# Fitting a nanobody to a bacterial thioesterase domain protein

The site on this bacterial thioesterase domain-containing protein poses a mixed chemical problem. Its helices and strand present nonpolar patches, charges of both signs and backbone groups close together, so a binder must cover greasy surface while compensating any polar groups it takes away from water.

Target sequence: MTLTPKERAARAAQAMWSPDRASQWLGMELAEVDEGAATLRLTVEPHHCNGHGMCHGGITFALADSAFAFACNSRNAATVAQQNNITYVAPAREGDTLTARAQERALNGRSGAYDVQVPTRPVP

Starting nanobody (VHH) sequence: QLQLVESGGGLVQAGGSMRLSCAASGSILLYRMGWHRQAPGKQRELVAAIFVELPEYDDSVKGRFTISRDNTKNTVYLQMNSLKVEDTAVYYCARKLVFSDLGTYWGQGTQVTVSS

Backbone model:
């Protein structure tokens, strides 16, 4: 059976997700995957927050890093990231849903540049 | 809004065949799609499930039932052959995002009745 590129990305994501205790422990959700792309979400809970009720920046970075990792892994081939650009919009608070979208911007042989955006989603 | 619409149920004689369909209103790619059944007075039990290309079957239906999917139509099928009276149940389509701790989303169910 021959899988489409998108189906291969889904199988590669499963293989990466299964042992990824950190992403699962933090409550992440992989919402979309395609060749060179991944979207992860995290709803901010109290244990993600600092003492002022704002999502710890390290949690936001972990979400972005996981989105990049799944996007890079989506080709199920050795792709080395040369550049990651991460854009944050505003601080997140308990109850907010963070969405990290990683997209391959360029691929030169086995080297890729990825753009990762993590806007807060206070309004659907 | 996510919706799962089952169809294809009804009355069939033992030894006959029937095909159930479950159309999803959104992508099924990242989901384990499945069929469960519940006979009166019994617990709902897994019949078959599929993620991407790999099916899984309950031992009671292996060789008789085939689960398949069409990603372009976001639809999952259950082909049921060599039906037995014991297969009589309400059959539910199930959808579970593989990459989360969220629970299973269930369809409304479709009745399958196998007469002797």
């Amino acid at each position: 059976m021959t899988l489409t590129p998108k189906e291969r990305a889904a199988r590669a994501a499963q293989a990466m997700w299964s042992p990824d205790r950190a992403s699962q422990w933090l409550g992440m959700e992989l919402a979309e995957v395609d060749e060179g792309a991944a979207t992860l979400r995290l709803t901010v809970e109290p244990h993600h927050c600092n003492g002022h009720g704002m999502c710890h920046g390290g949690i936001t970075f972990a979400l972005a890093d996981s989105a990049f990792a799944f996007a890079c892994n989506s080709r199920n081939a050795a792709t080395v990231a040369q550049q990651n650009n991460i854009t944050y919009v505003a601080p997140a608070r308990e109850g907010d849903t963070l969405t990290a979208r990683a997209q391959e911007r360029a691929l030169n042989g086995r080297s890729g540049a990825y753009d990762v955006q993590v806007p807060t989603r206070p309004v659907p | 809004q996510l919706q799962l619409v089952e169809s294809g149920g009804g009355l069939v004689q033992a030894g006959g065949s029937m095909r159930l369909s479950c159309a999803a209103s959104g992508s099924i790619l990242l989901y384990r799609m499945g069929w469960h059944r519940q006979a009166p007075g019994k617990q709902r039990e897994l019949v078959a499930a599929i993620f991407v290309e790999l099916p899984e079957y309950d031992d009671s239906v292996k060789g008789r039932f085939t689960i398949s999917r069409d990603n372009t139509k976001n639809t999952v099928y259950l082909q049921m052959n060599s039906l037995k009276v014991e297969d009589t149940a309400v059959y539910y389509c199930a959808r579970k995002l593989v990459f989360s701790d969220l629970g299973t989303y269930w369809g409304q169910g479709t009745q399958v009745t196998v007469s002797s």

All structures and binding changes described here are computed predictions rather than measurements. Residues are numbered sequentially along each chain, without an antibody numbering scheme. Each step makes one or two substitutions in the template, meaning the best binder design so far, and is compared with it.

## Step 1. Val52 to Ala

Q: Is the Val52 to Ala variant predicted to bind better than the template, worse, or the same?

A: Far worse. In CDR2, Val52 rests against Glu7 and Arg11 of a target helix. With alanine, the binder cannot be placed reliably, so there are no new contacts to read. Valine's methyl groups probably fill space that alanine leaves empty. Val52 stays.

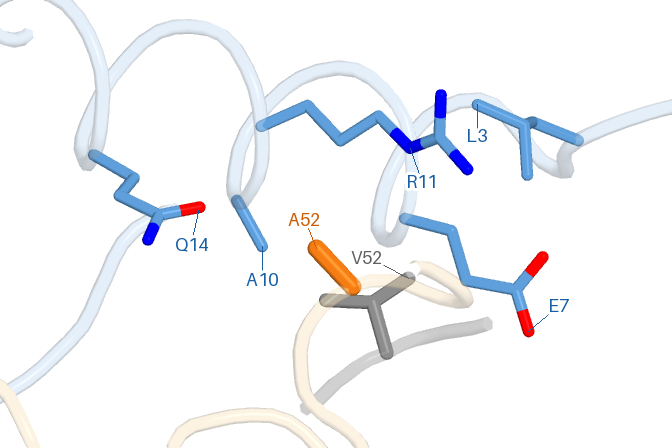
Val52 to Ala, with the old side chain in gray, the new one in orange and target residues, including Glu7 and Arg11, in blue. The close-ups each come from a single predicted structure, whose polar contacts are dashed; some don't hold up in repeat predictions, and the text doesn't count them.

## Step 2. Leu30 to Met

Q: Is the binder expected to keep, gain or lose binding on changing its Leu30 to Met?

A: It is likely to lose a great deal. This CDR1 leucine bridges the target's helical Ala10 and strand residues Ala31 and Glu32. The methionine variant yields no dependable bound structure. Both side chains are nonpolar, which suggests that leucine's branched shape matters. The template is unchanged.

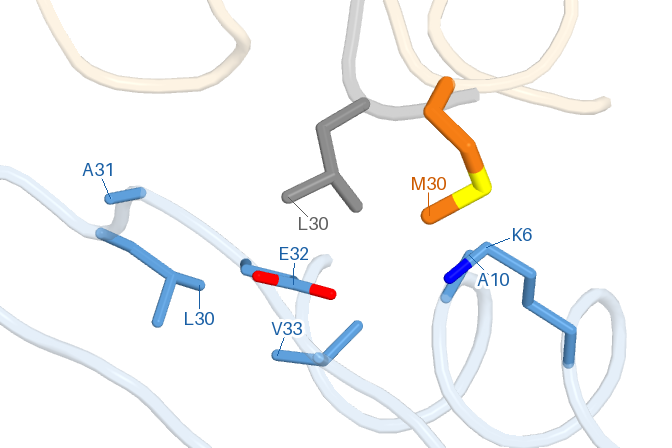
Binder Leu30 to Met, near target Ala10, Ala31 and Glu32.

## Step 3. Asp101 to Arg

Q: Is Asp101 to Arg good or bad for predicted binding?

A: Good. Asp101 in CDR3 only grazes target Gln24, whereas arginine hydrogen-bonds to the backbone of target Gln24 and Trp25. Binder Ser100 also gains a hydrogen bond to target Glu29. Arginine plausibly suits this spot because it is long and can donate to carbonyls near the end of a helix, which aspartate cannot. Arg101 joins the template.

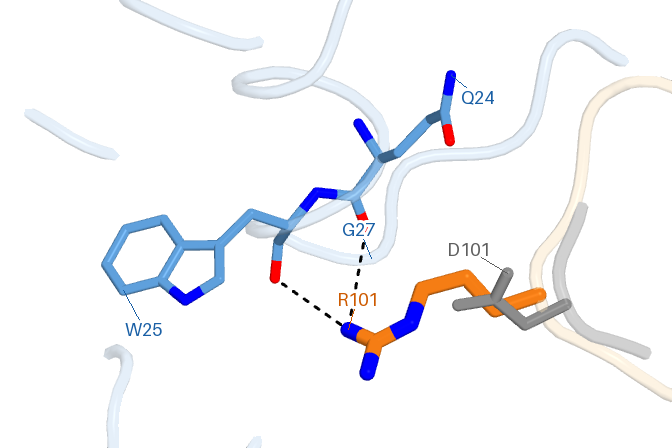
Asp101 to Arg, beside target Gln24, Trp25 and Gly27.

## Step 4. Glu53 to Asp and Leu102 to Arg

Q: For modelled binding, is Glu53 to Asp together with Leu102 to Arg an upgrade or a downgrade?

A: An upgrade. In CDR2, Asp53 keeps glutamate's contact with target Leu3 and its salt bridge to target Arg11. In CDR3, Leu102 hardly reaches target Glu29, while Arg102 lies against it and forms a salt bridge. Binder Arg101 gains another, with target Glu45. The added charge pairing is a plausible cause, but neither substitution is tested alone. Both are carried forward.

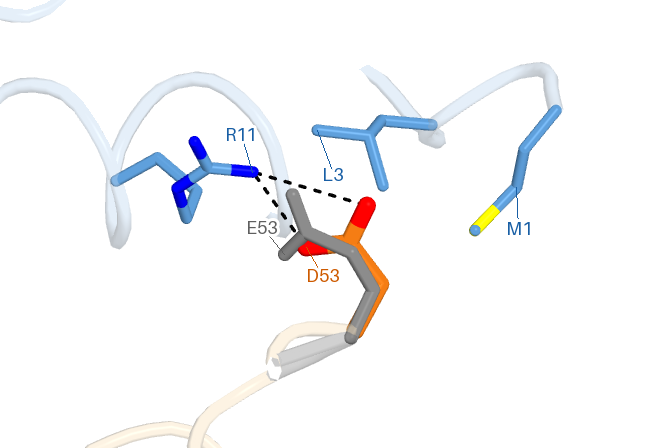
Glu53 to Asp, with target Met1, Leu3 and Arg11.

## Step 5. Leu97 to His

Q: Could Leu97 to His boost the binder's predicted affinity?

A: Yes, it likely does. Both side chains at this CDR3 position contact target Glu29, but histidine adds a hydrogen bond to the backbone of target Leu30. Binder Arg101 also picks up the bond to target Trp25 seen in step 3.

There are costs: binder Leu30 leaves target Ala10, and target Glu29 loses its hydrogen bond from Ser100 and its packing with Arg102, though the salt bridge remains. The backbone bonds seem to outweigh these losses. His97 enters the template.

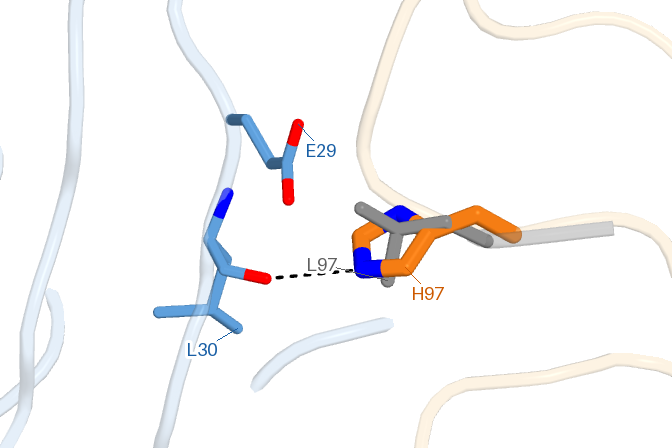
Leu97 to His, next to target Glu29 and Leu30.

## Step 6. Leu54 to Trp

Q: Is the computed effect of Leu54 to Trp on affinity enhancing, neutral or detrimental?

A: Detrimental. Leu54 in CDR2 leans on target Arg11, whereas tryptophan only brushes target Arg11 and Gln14. Binder Arg101 also loses its bond to the target's Gln24 backbone. The rigid indole probably cannot settle where leucine does, so a larger side chain gives less contact. Leu54 stays.

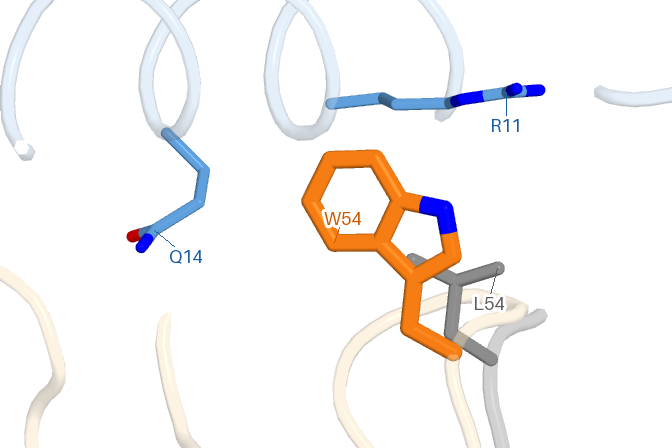
Leu54 to Trp, near target Arg11 and Gln14.

## Step 7. Leu54 to Gln

Q: Does Leu54 to Gln make predicted binding better, worse or the same?

A: About the same. Glutamine preserves leucine's packing against target Arg11 and adds a hydrogen bond to it. That bond may merely repay the cost of taking an amide out of water. Read with step 6, this suggests that fit matters more here than polarity. The template keeps leucine.

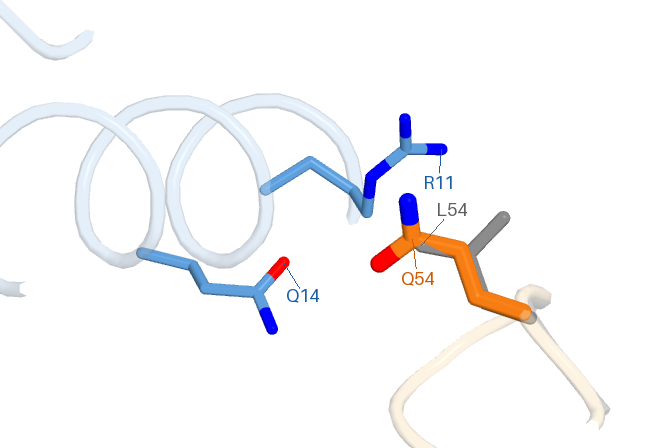
Leu54 to Gln, near target Arg11 and Gln14.

## Step 8. Phe99 to Met and Arg101 to Tyr

Q: With Phe99 to Met and Arg101 to Tyr, is the binder expected to keep, gain or lose binding?

A: It is likely to lose heavily. In CDR3, Met99 retains phenylalanine's contacts with target Ala13, Gln14, Trp17 and Leu30, including the backbone-to-backbone hydrogen bond with that leucine. Tyr101 still touches target Gly27 but lacks arginine's bonds to the Gln24 and Trp25 backbone and its salt bridge to Glu45.

Nearby packing shifts too, with binder His97 and Ser100 both leaving target Glu29. The missing polar links are a likely cause, although the methionine may share the blame. Neither substitution is kept.

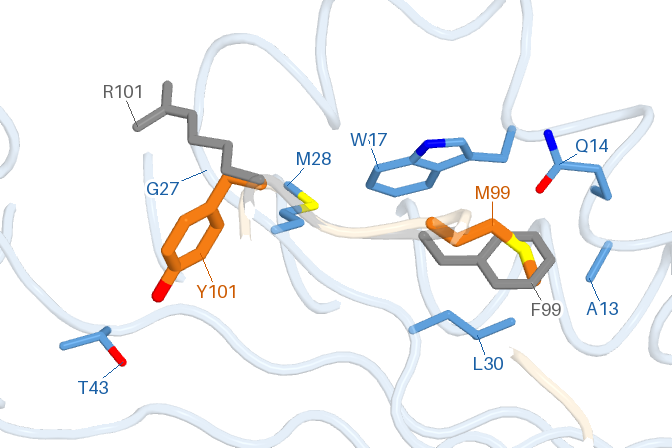
Phe99 to Met and Arg101 to Tyr, among target Ala13, Gln14, Trp17, Gly27 and Leu30.

## Step 9. Asp53 to Ile

Q: Good or bad for modelled binding: Asp53 to Ile?

A: Bad. Isoleucine still meets target Leu3 but cannot form the salt bridge with target Arg11. Binder Leu54 also slips off that arginine, and Arg101 loses its bond to target Gln24. Nonpolar contact appears to be a poor exchange for the charge pair. Asp53 stays.

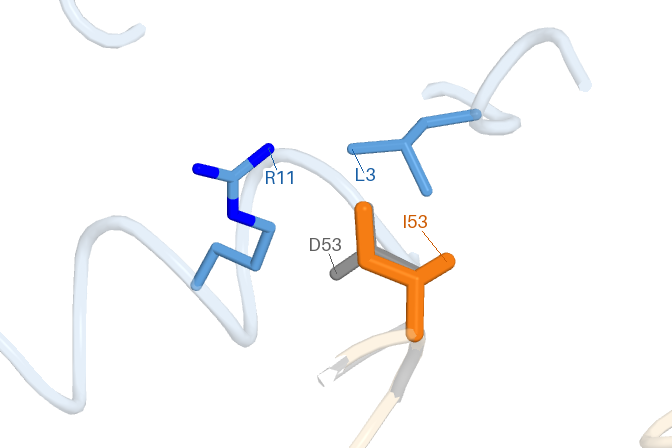
Asp53 to Ile, with target Leu3 and Arg11.

## Step 10. Phe99 to Gln

Q: Is Phe99 to Gln a predicted upgrade or downgrade for binding?

A: A large downgrade. Phe99 sits between helix and strand, among target Ala13, Gln14, Trp17 and Leu30. With glutamine, no trustworthy arrangement of the complex emerges. A polar amide is presumably ill suited to a largely nonpolar hollow that an aromatic ring fills. The template is unchanged.

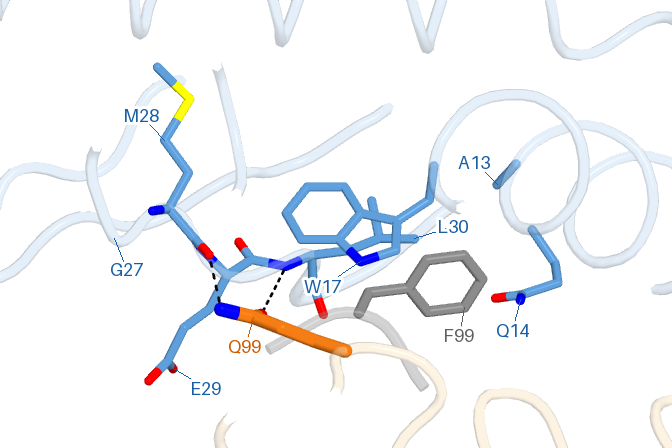
Phe99 to Gln, amid target Ala13, Gln14, Trp17 and Leu30.

## Step 11. Asp53 to Thr

Q: Could Asp53 to Thr strengthen binding in the prediction?

A: No, it is expected to weaken it. Threonine touches target Met1 in place of Leu3, and the salt bridge to target Arg11 disappears. Since threonine is close to aspartate in size, the missing charge is the likelier explanation. Aspartate is retained.

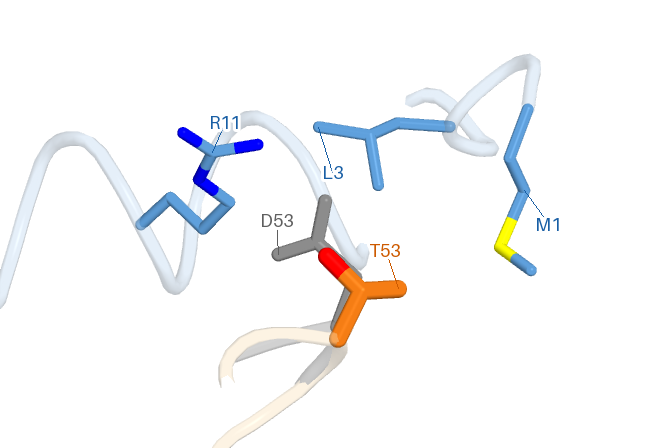
Asp53 to Thr, with target Met1, Leu3 and Arg11.

## Step 12. His97 to Val and Arg102 to Lys

Q: Are His97 to Val and Arg102 to Lys together enhancing, neutral or detrimental for computed affinity?

A: Detrimental. Neither new side chain holds a lasting contact with the target. Gone are histidine's packing against target Glu29, its bond to the target's Leu30 backbone, and arginine's salt bridge to Glu29. Binder Arg101 also loses its backbone bonds, while binder Leu30 regains target Ala10. Lysine preserves the charge without preserving the interaction, though the two substitutions' effects cannot be separated. Both are dropped.

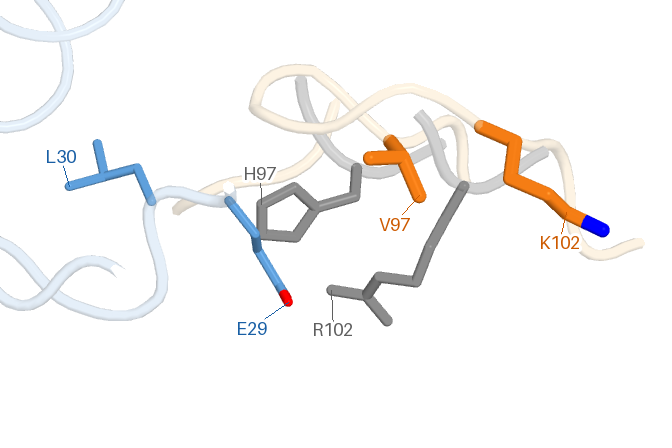
His97 to Val and Arg102 to Lys, beside target Glu29 and Leu30.

## Step 13. Val52 to Tyr

Q: Is the Val52 to Tyr variant modelled as a better, worse or equal binder?

A: A far worse one. Tyrosine keeps contact with target Arg11 but trades Glu7 for Ala10. Binder Phe51 loses its own contact with that alanine, and Arg101 loses its bonds to the target backbone. The ring may crowd its neighbour. With alanine also faring badly, this position seems to need something of valine's size, and valine stays.

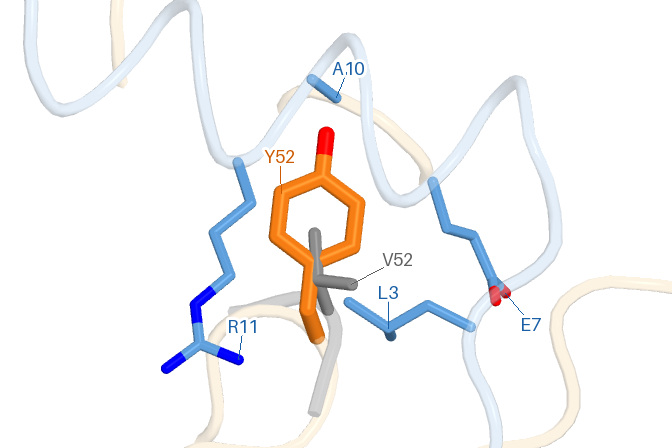
Val52 to Tyr, near target Glu7, Ala10 and Arg11.

## Step 14. Phe99 to Val

Q: Should the Phe99 to Val variant be expected to keep, gain or lose binding?

A: A large loss is expected. Valine keeps the backbone bond to target Leu30 and still touches that residue, Gln14 and Trp17, but misses Ala13. Among several nearby shifts, binder Val98 gains contact with target Gln14 and loses its backbone hydrogen bond to Trp17. Being nonpolar is apparently insufficient without the ring's reach and area. Phe99 stays.

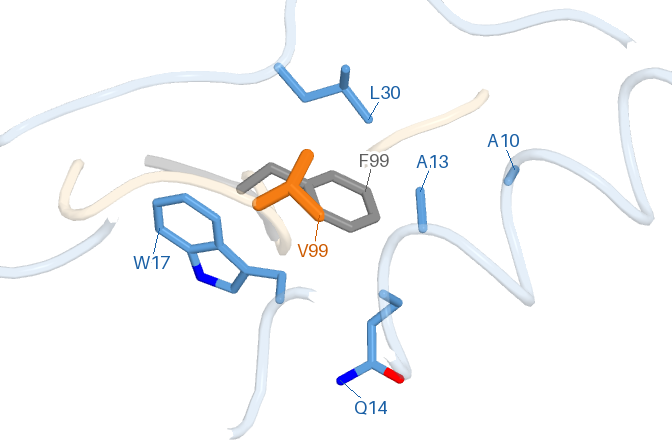
Phe99 to Val, amid target Ala13, Gln14, Trp17 and Leu30.

## Step 15. Phe51 to Pro

Q: Is Phe51 to Pro good or bad for computed binding?

A: Very bad. In the template, this CDR2 ring covers target Ala10, Arg11 and Gln14, whereas proline only skims Gln14. Binder Val52 shifts from target Glu7 to Gln14, and Asp53 leaves target Leu3. Proline removes a broad surface and may also reshape the loop. It is not adopted.

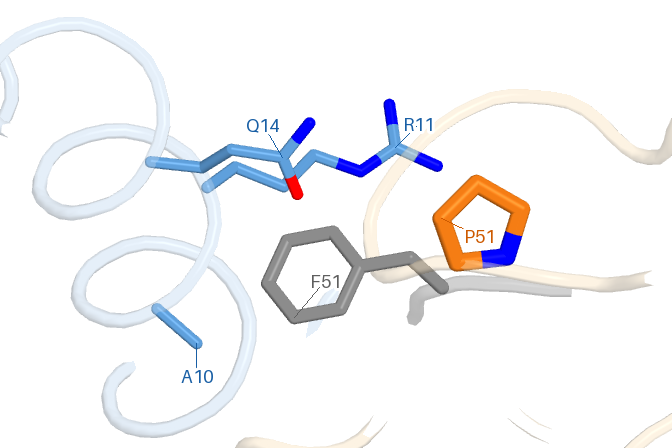
Phe51 to Pro, with target Ala10, Arg11 and Gln14.

## Step 16. Phe51 to His

Q: For predicted binding, is Phe51 to His an upgrade or a downgrade?

A: A steep downgrade. Histidine touches target Gln14 and hydrogen-bonds to it, but gives up phenylalanine's contacts with target Ala10 and Arg11. As with proline, lost coverage of the helix is the probable cause, and the new bond does not make up for it. Phe51 stays.

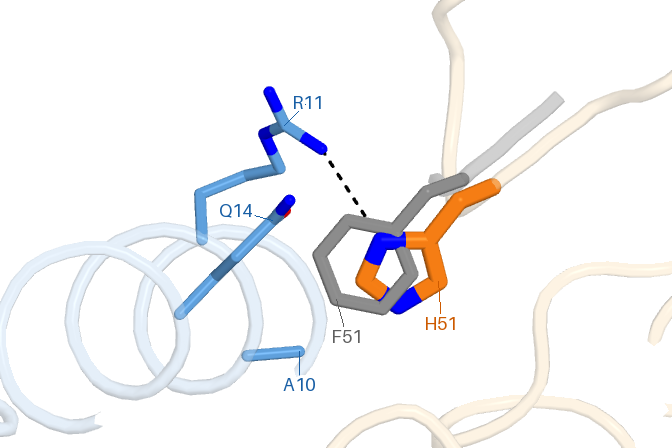
Phe51 to His, with target Ala10, Arg11 and Gln14.

## Step 17. Asp53 to Gln

Q: Could Asp53 to Gln raise the modelled affinity?

A: No, it likely lowers it. Glutamine maintains contact with target Leu3 but forms no salt bridge to target Arg11, and binder Arg101 loses its bond to target Gln24. The similarly shaped glutamate does form that bridge, which points to charge rather than length. The template keeps aspartate.

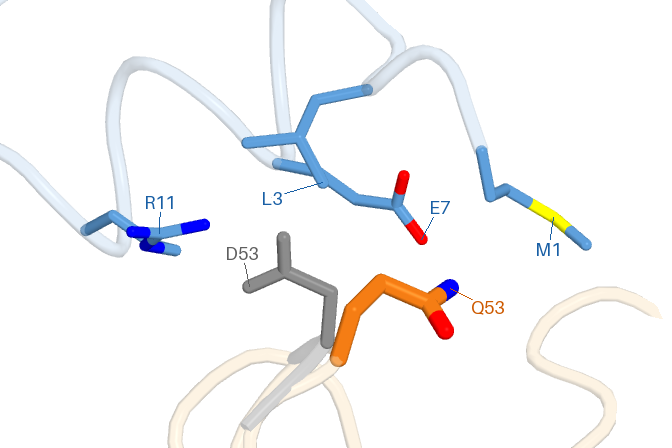
Asp53 to Gln, with target Met1, Leu3, Glu7 and Arg11.

## Step 18. Asp53 to Leu

Q: Is Asp53 to Leu predicted to be enhancing, neutral or detrimental for affinity?

A: Detrimental. Leucine nestles against target Met1 as well as Leu3, but the salt bridge to target Arg11 is lost. Every uncharged replacement tried here falls behind, supporting the inference that the acid matters more than extra nonpolar contact. Asp53 stays.

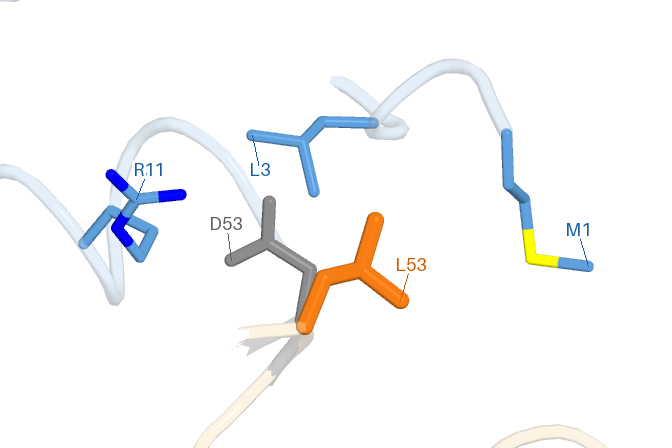
Asp53 to Leu, with target Met1, Leu3 and Arg11.

## The resulting design

The best design is the template formed in step 5, carrying Glu53 to Asp, Leu97 to His, Asp101 to Arg and Leu102 to Arg. It is predicted to bind far better than the start, and its interface is modelled with confidence.

Final sequence: QLQLVESGGGLVQAGGSMRLSCAASGSILLYRMGWHRQAPGKQRELVAAIFVDLPEYDDSVKGRFTISRDNTKNTVYLQMNSLKVEDTAVYYCARKHVFSRRGTYWGQGTQVTVSS

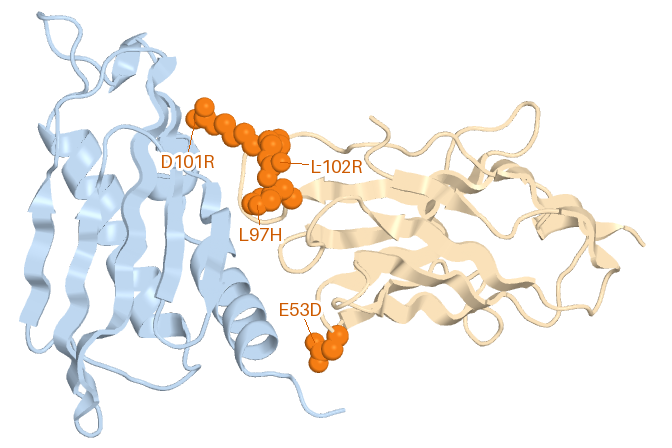
The whole final complex, with the target in pale blue, the binder in pale orange and the side chains that differ from the start as orange spheres.

## What this target wants from a binder

The predictions favor a closely fitted nonpolar core. Binder Phe99 fills the hollow between the target's helix and strand, Phe51 covers the helix face, and Val52 supplies a compact branched side chain beside it. Binder Leu30 lies on the strand and is preferred to methionine. Binder Leu29 and framework Asn71 also contact the helix, but no step tests them.

Around this core, the predictions favor complementary charges and hydrogen bonds to the target backbone. That means an acid at binder position 53 for target Arg11, histidine at 97 for the backbone of target Leu30, arginine at 101 for target Gln24, Trp25 and Glu45, and probably arginine at 102 for target Glu29, although that position only changes alongside another. Position 54 accepts leucine or glutamine.

They argue against smaller or more polar replacements for either phenylalanine, much smaller or larger residues at 52, an uncharged residue at 53 and a bulky ring at 54. An added hydrogen bond is not expected to help when it costs core packing.